# A nanobody against a winged helix-turn-helix regulator

The target is a winged helix-turn-helix transcriptional regulator from Sediminibacterium, possibly just one domain of the protein.

Target sequence: MVTTNFNSRFIDNPLNCPVTRAMSIIGGKWKPIILNCIGDKQIRFGKLNQIIPSISNKVLSSELKEMENFGLIKRVEYTEMPPRVEYSLTTAGKTLLPILHELASWGNTNTAKKIIKEFA

The binder is a 120-residue nanobody, numbered sequentially along its chain rather than by an antibody scheme.

Starting design: QVQLQESGGGLVQPGGSLRLSCAASGLTFIFFDRSWYRQAPGKERELVATTSYLGIVIQYADSVKGRFTISRDNAKNTVSLQMNSLKPEDTAVYYCNLKRLLFYGSEDYWGQGTQVTVSS

Computed backbone of the complex, before any changes:
Amino acid sequence: MVTTNFNSRFIDNPLNCPVTRAMSIIGGKWKPIILNCIGDKQIRFGKLNQIIPSISNKVLSSELKEMENFGLIKRVEYTEMPPRVEYSLTTAGKTLLPILHELASWGNTNTAKKIIKEFA
Amino acid sequence: QVQLQESGGGLVQPGGSLRLSCAASGLTFIFFDRSWYRQAPGKERELVATTSYLGIVIQYADSVKGRFTISRDNAKNTVSLQMNSLKPEDTAVYYCNLKRLLFYGSEDYWGQGTQVTVSS
């Protein structure tokens, strides 16, 4: 007879679940949107704000900083007049694109749209 | 300059089969949803089948479920539609579509269409 003992502290830590870990990194309202908008491009802060007009400058700035700290995006500053700052996905960040597009595809299903319509 | 080349249309008897294929070239972004639409004379264009890039999210119109199968070959950037048990109601121009779902809308590409005619 094989007896399995679990440490309850490990079971109670949601970050032991790989899906929960992923959502802690890319979850929330803005990070998936920003990652998708950057895509394979190199893009200015101002252009991102133009594409996502509902995000405030302060929130966009903090989201970009956090994603940079996570190593998902890189920030490049060009010394020109006026100064230009651009963002692009790192190699790690690019690995998220196909995953995000599968999520987007599910979000575009009749099932997902019906859920939003009923509980919004 | 993204180009979509459809093939495989034609005339077939009721109960017959046909396989449509669509090859994409000129892509820099590849994680599109891949779809087949159709338009019969005097009717609006309607979705027939769609698959996400990884094939995890697949949807069919109710009228074709169990008869049509969408598939993709990502290495060749192709999407196919196997059409079995064809009916006169399936007569239409069939269009290939690549769609990238974005916050501010979608990026869509369309083929020129291929005629499918089901008649005795």

The site combines a helical stretch of the target, from Leu97 to Asn108, with a neighbouring patch that includes Ile33, Asn36 and the loop residues Asp40, Ile52, Pro53 and Ser54. The nanobody's CDR1 and CDR2 lie along the helix, while CDR3 spans both regions. All structures and binding effects here are model predictions, and experiments might show something different.

## The three loops against the site

The first variant combines Gly55His in CDR2 with Phe103Asn in CDR3. Gly55 only grazes the target's Glu102, while Phe103 rests against its Ile33 and Ile52. The pair is predicted to be severely damaging, and the starting design remains the running best. The variant cannot be placed reliably on the target. Losing a hydrophobic ring could be responsible, as could crowding a turn where glycine fitted.

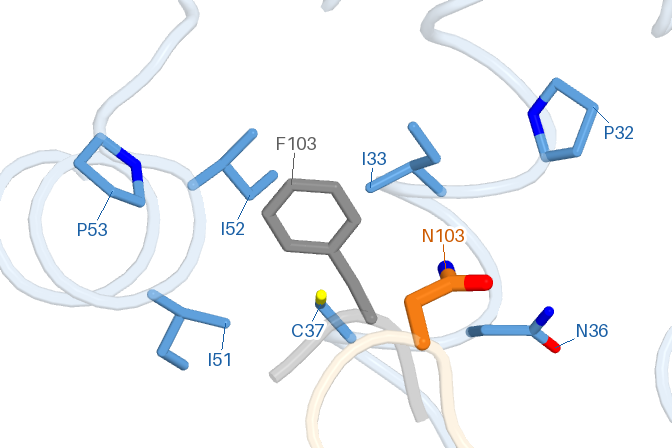
Phe103Asn near the target's Ile33, Ile52 and Pro53, with the old side chain gray, the new one orange and target residues blue. Only one of the repeated predictions is pictured each time, with dashes for its possible hydrogen bonds; the discussion ignores those that don't recur across predictions.

Next come Phe31Tyr and Tyr104Met. Phe31 lies across the target's Leu97, Pro98 and His101, and Tyr104 leans on its Ile51. The variant scores above the starting design, and both substitutions are carried forward. Tyr31 keeps the same partners, whereas Met104 finds no lasting one. The contacts do not explain the gain, and neither substitution can be credited alone.

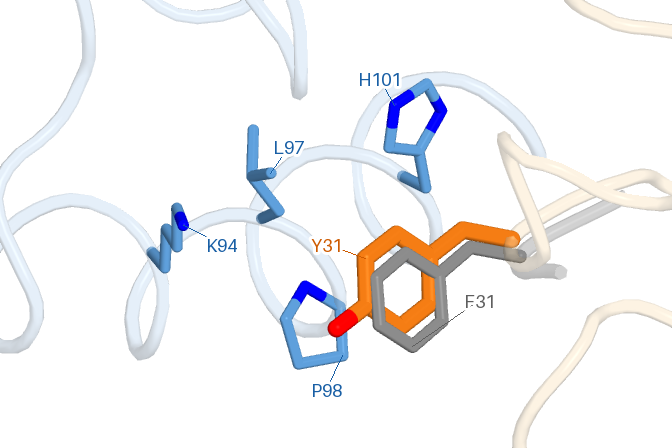
Phe31Tyr beside the target's Leu97, Pro98 and His101.

Tyr31Arg replaces that ring, still lying over the target's Leu97, Pro98 and His101, with a flexible, charged chain. The modelled interaction gets much weaker, and no convincing complex emerges. Arginine is probably a poor substitute for a flat aromatic face on this largely nonpolar surface.

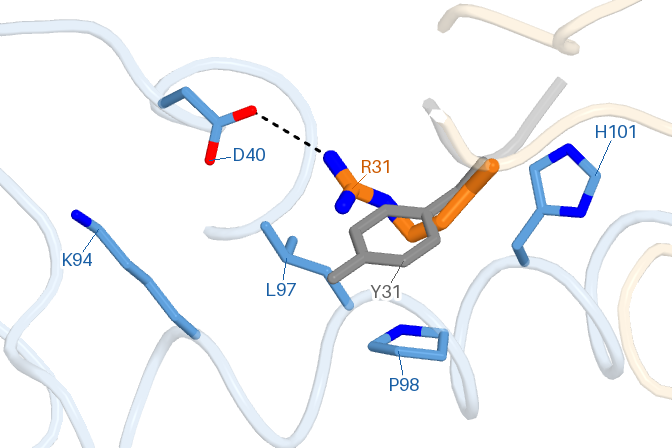
Tyr31Arg with the target's Lys94, Leu97, Pro98 and His101.

In CDR2, Leu54Arg is paired with Ile58Thr. Leu54 presses against the target's Glu102 and hydrogen-bonds to it through the backbone; Ile58 has no regular partner on the target. This variant scores far below the running best, with its position on the target unresolved. A positive charge near a glutamate looks attractive, but arginine may disturb the loop's close fit. The change at 58 could equally be at fault.

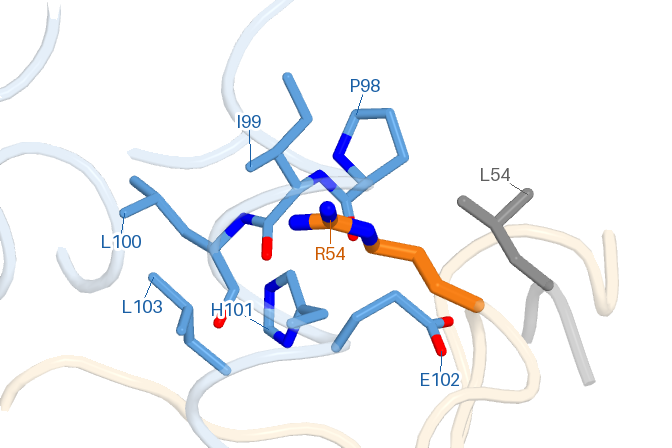
Leu54Arg, laid onto the earlier design's pose, near the target's Pro98, His101 and Glu102.

Thr28Leu and Arg100Ser change CDR1 and CDR3 together. Thr28 brushes the target's Asp40, while Arg100 hydrogen-bonds to the backbone of target Asn36 and sits near the like-charged Lys41. The combination is predicted to weaken binding. Leu28 remains marginal and Ser100 loses touch with the target, although the binder's Leu102 now reaches Asn36. Arginine's hydrogen bond may be worth more than relief from the charge repulsion.

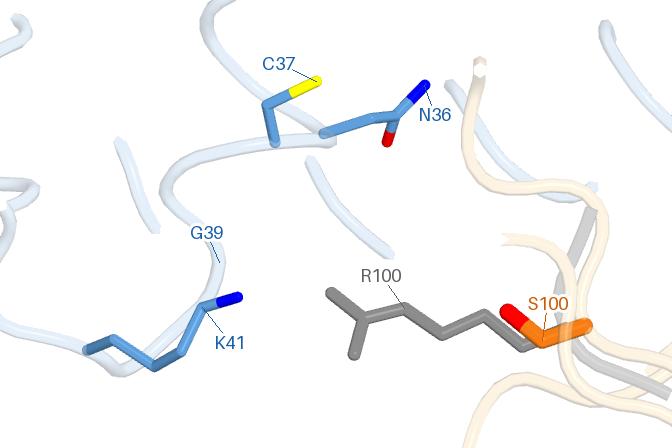
Arg100Ser near the target's Asn36, Cys37 and Lys41.

## CDR3 and its neighbours along the helix

Phe32Leu and Leu101Phe swap ring and aliphatic side chains in opposite directions. Phe32 makes no consistent target contact, and Leu101 sits on the target's Ala104 and Asn108. The pair is predicted to be advantageous and joins the running best.

Phe101 extends its reach to the target's His101 and Ser105 and makes a backbone hydrogen bond to Asn36, while Leu32 just skims His101. Elsewhere, the binder's Phe29 meets target Asp40, and its Tyr53 gains a backbone hydrogen bond to target His101. Broader coverage of the helix is a plausible explanation, though Leu32 may contribute.

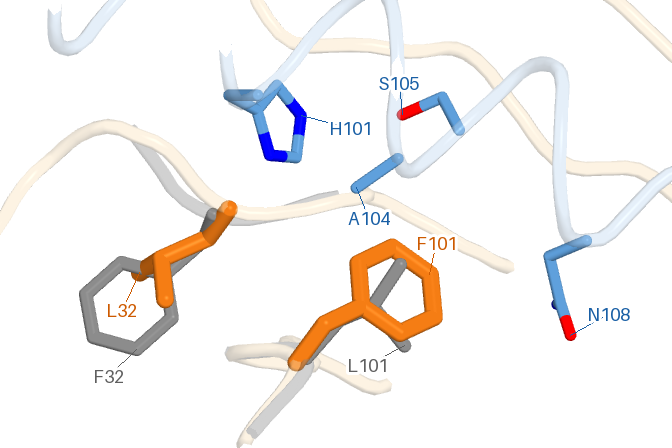
Leu101Phe and Phe32Leu with the target's His101, Ala104, Ser105 and Asn108.

Phe103Ser shrinks a side chain that now covers the target's Ile33, Ile52 and Pro53. The modelled interaction gets weaker. Ser103 holds only Ile33, and the binder also loses the Phe29 contact with Asp40 and the Phe101 hydrogen bond to Asn36. A small polar residue seems unable to cover this hydrophobic patch.

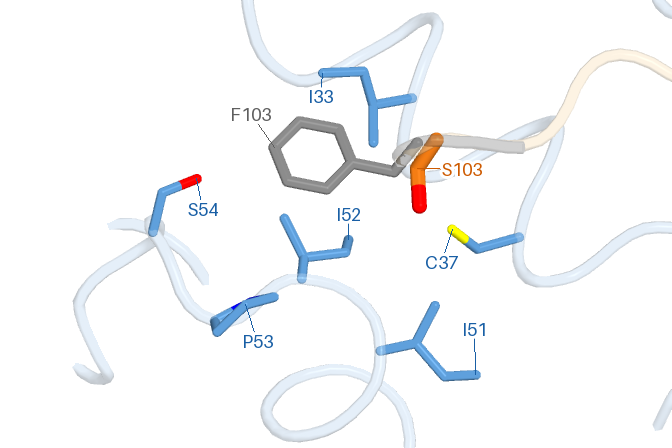
Phe103Ser beside the target's Ile33, Ile52 and Pro53.

Phe101Val puts a short, branched side chain where the ring spans the target's His101, Ala104, Ser105 and Asn108. It is predicted to weaken binding sharply. Val101 touches only Ala104, and the hydrogen bond to Asn36 disappears. The binder's Leu102 picks up target Asn36 and Ala104, its Phe103 trades Ile52 for Cys37, and contacts from Phe29 and Tyr53 are lost. Hydrophobicity alone appears insufficient here: without enough reach, the loop seems to settle differently.

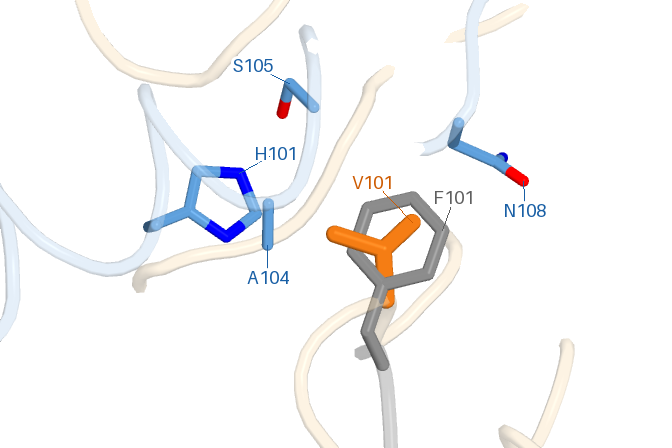
Phe101Val against the target's His101, Ala104, Ser105 and Asn108.

Asp33Asn and Ile56Lys each make the binder more positive. Asp33 hydrogen-bonds to the target's His101 and Ser105, and Ile56 lies against its Glu102. Together they score below the running best. Asn33 keeps the bond to Ser105 but merely touches His101. Lys56 stays against Glu102 and adds a backbone hydrogen bond, without forming a salt bridge. Losing the carboxylate's bond to histidine is a likely cost, although the lysine's share is unknown.

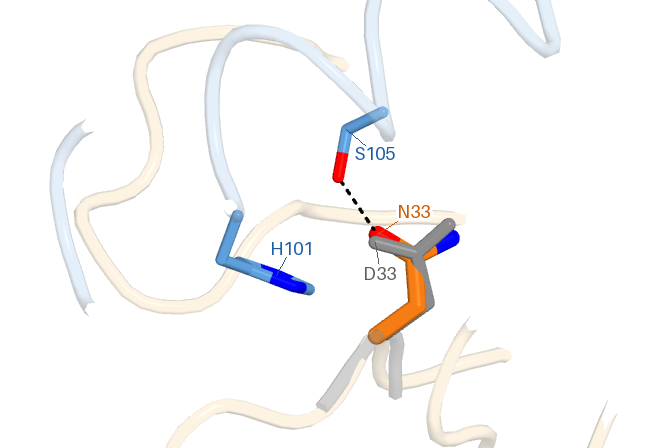
Asp33Asn with the target's His101 and Ser105.

Another pair is Phe29Tyr and Phe101Asn. Phe29 contacts the target's Asp40, and Phe101 covers the helix from His101 to Asn108. The variant is predicted to be damaging. Tyr29 keeps Asp40, while Asn101 retreats to Asn108 and hydrogen-bonds to it. The binder's Arg100 and Leu102 engage target Asn36, but its Phe103 loses Ile52 and Pro53, and its Met104 also leaves Pro53. The new polar contacts apparently fail to repay the lost packing, though the asparagine is not tested alone.

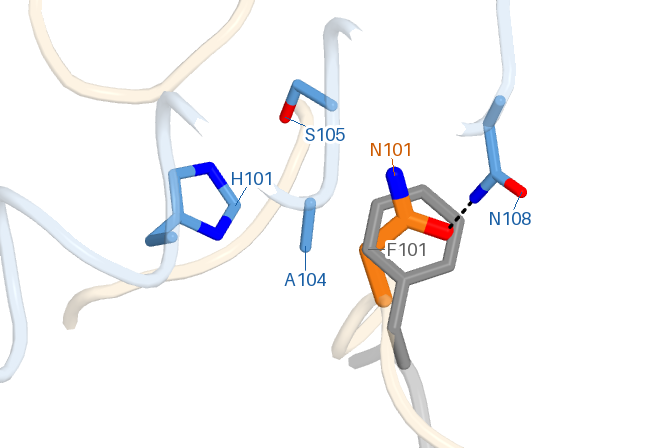
Phe101Asn near the target's His101, Ala104, Ser105 and Asn108.

## CDR2 around the target's Glu102

Ser52Tyr enlarges a residue whose hydroxyl hydrogen-bonds to the target's Glu102. It scores far below the running best, and the model finds no dependable arrangement for the complex. Tyrosine also has a hydroxyl, but carries it much farther from the backbone. It probably misses the glutamate and crowds a close approach to the helix.

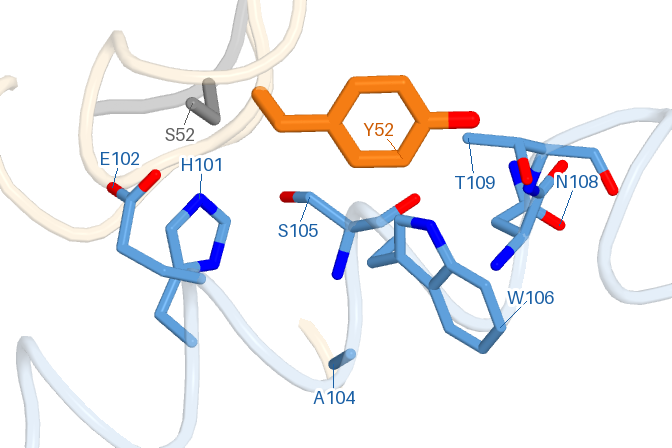
Ser52Tyr, laid onto the earlier design's pose, with the target's Glu102, Ser105 and Trp106.

Ile56Tyr introduces the same ring at another residue that lies against the target's Glu102. It is predicted to be tolerated, scoring about level with the running best, which keeps isoleucine. Tyr56 preserves the contact and adds a backbone hydrogen bond to Glu102. This position seems to have room for bulk but little use for it.

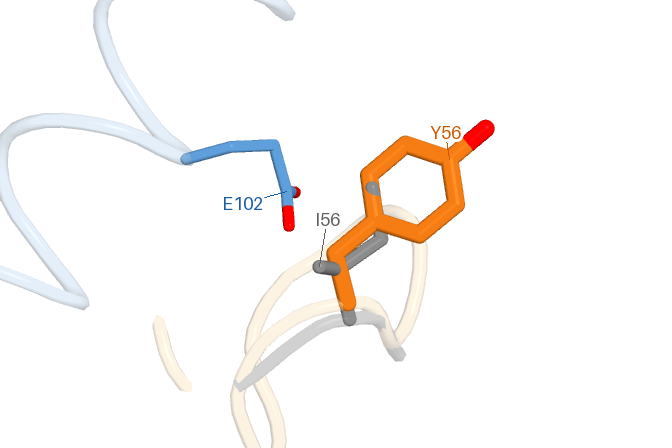
Ile56Tyr beside the target's Glu102.

## The Ile52 patch and the helix face

Phe103Tyr adds a hydroxyl to the ring covering the target's Ile33, Ile52 and Pro53. The substitution is predicted to strengthen binding and is carried forward. Tyr103 retains that packing and hydrogen-bonds to the target's Ser54. As this is the only change, the likely reading is straightforward: the ring still covers the hydrophobic patch while its tip reaches a polar partner at the edge.

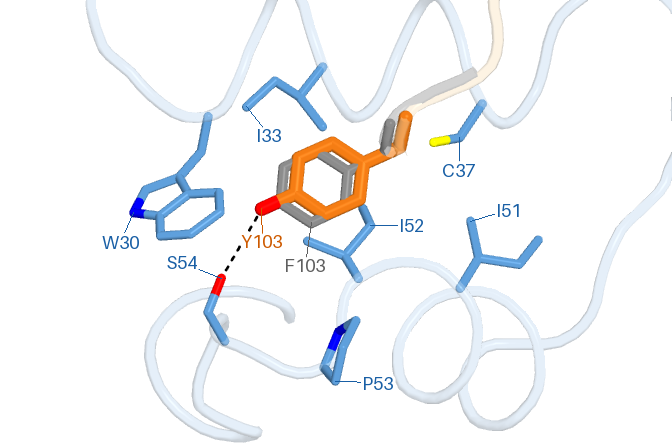
Phe103Tyr with the target's Ile33, Ile52, Pro53 and Ser54.

Leu54Val and Val57Gly both trim CDR2. Leu54 engages the target's Glu102 through packing and a backbone hydrogen bond, and Val57 rests on its Ser105 and Trp106. The modelled interaction gets far weaker, leaving no trustworthy placement. Glycine removes a hydrophobic contact and may loosen the loop, while valine branches closer to the backbone than leucine does. Either could unsettle the fit.

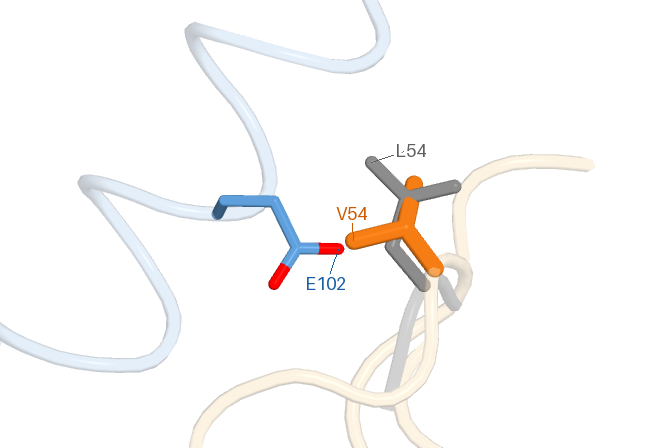
Leu54Val next to the target's Glu102.

Tyr103Ile exchanges the ring that touches the target's Ile33, Ile52 and Pro53, and bonds to Ser54, for an aliphatic side chain. The result scores below the running best. Ile103 still meets both isoleucines but loses Pro53 and Ser54, and the binder's Phe29 slips off target Asp40. Isoleucine seems to suit the patch's chemistry but to be too short to span it.

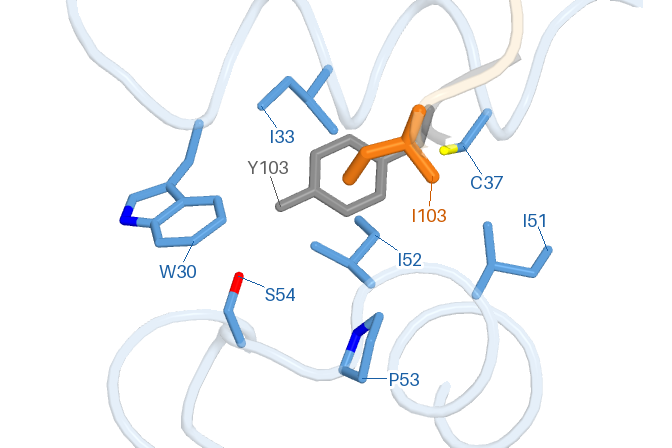
Tyr103Ile near the target's Ile33, Ile52, Pro53 and Ser54.

Tyr31His and Leu54His place imidazoles along the helix. Tyr31 covers the target's Leu97, Pro98 and His101, with a backbone hydrogen bond to the histidine, and Leu54 holds its Glu102. The pair is predicted to be highly damaging, and how it would sit on the target is uncertain. Histidine's small, polar ring may replace neither side chain well, but the two effects cannot be separated.

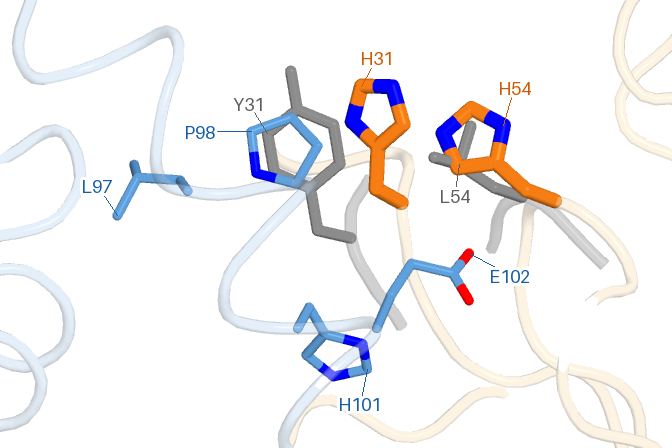
Tyr31His and Leu54His with the target's Leu97, Pro98, His101 and Glu102.

Tyr31Val keeps a hydrophobic residue over the target's Leu97, Pro98 and His101 but removes the ring. It is predicted to weaken binding greatly. Val31 touches only His101, and both it and the binder's Tyr53 lose their backbone hydrogen bonds to that residue. In CDR2, Tyr53 and Leu54 now contact target Pro98, and Ile56 gains a backbone bond to Glu102. This rearrangement appears to be poor compensation for a broad aromatic face.

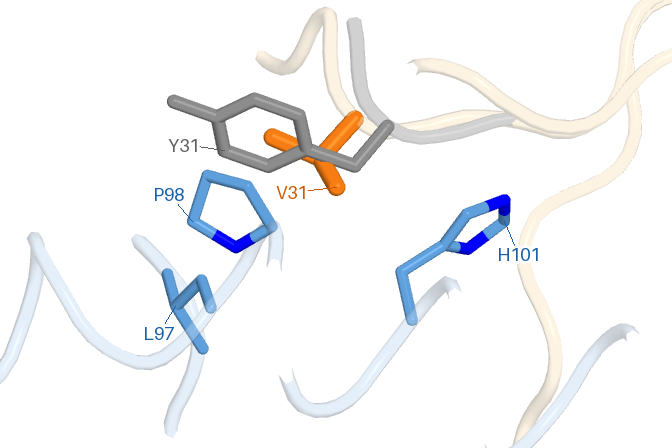
Tyr31Val beside the target's Leu97, Pro98 and His101.

## The assembled interface

The best design overall carries Phe31Tyr, Phe32Leu, Leu101Phe, Phe103Tyr and Tyr104Met. It scores far above the starting design, with moderate confidence in the predicted interface.

Final design: QVQLQESGGGLVQPGGSLRLSCAASGLTFIYLDRSWYRQAPGKERELVATTSYLGIVIQYADSVKGRFTISRDNAKNTVSLQMNSLKPEDTAVYYCNLKRFLYMGSEDYWGQGTQVTVSS

In this model the binder's Arg100 forms a salt bridge with target Asp40, while still lying near Lys41, and its Met104 touches target Pro53.

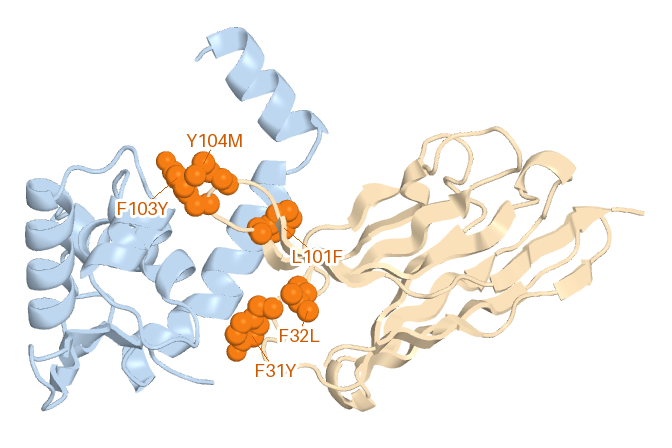
The whole final complex, with the target pale blue, the binder pale orange and side chains that differ from the start as orange spheres.

## What this target wants from a binder

The predictions favor aromatic side chains at binder positions 31, 101 and 103. Position 31 needs a broad ring over the target's Leu97, Pro98 and His101, with tyrosine not clearly separated from phenylalanine. Phenylalanine at 101 covers the helix from His101 to Asn108. Tyrosine at 103 spans the target's Ile33, Ile52 and Pro53 and reaches Ser54.

Around these rings, the models favor a small hydrogen-bonding serine at 52, with the CDR2 backbone close to target Glu102. Keeping the binder's Asp33, Leu54, Val57 and Arg100 also looks prudent, although each is changed only in combination. Position 56 accepts isoleucine or tyrosine.

The predictions argue against shortening the aromatic side chains, even to other hydrophobic ones, against arginine at 31, and against bulk at 52. Neither variant that adds positive charge near the target's Glu102 is predicted to help. Extra hydrogen bonds look most useful when the existing packing is preserved.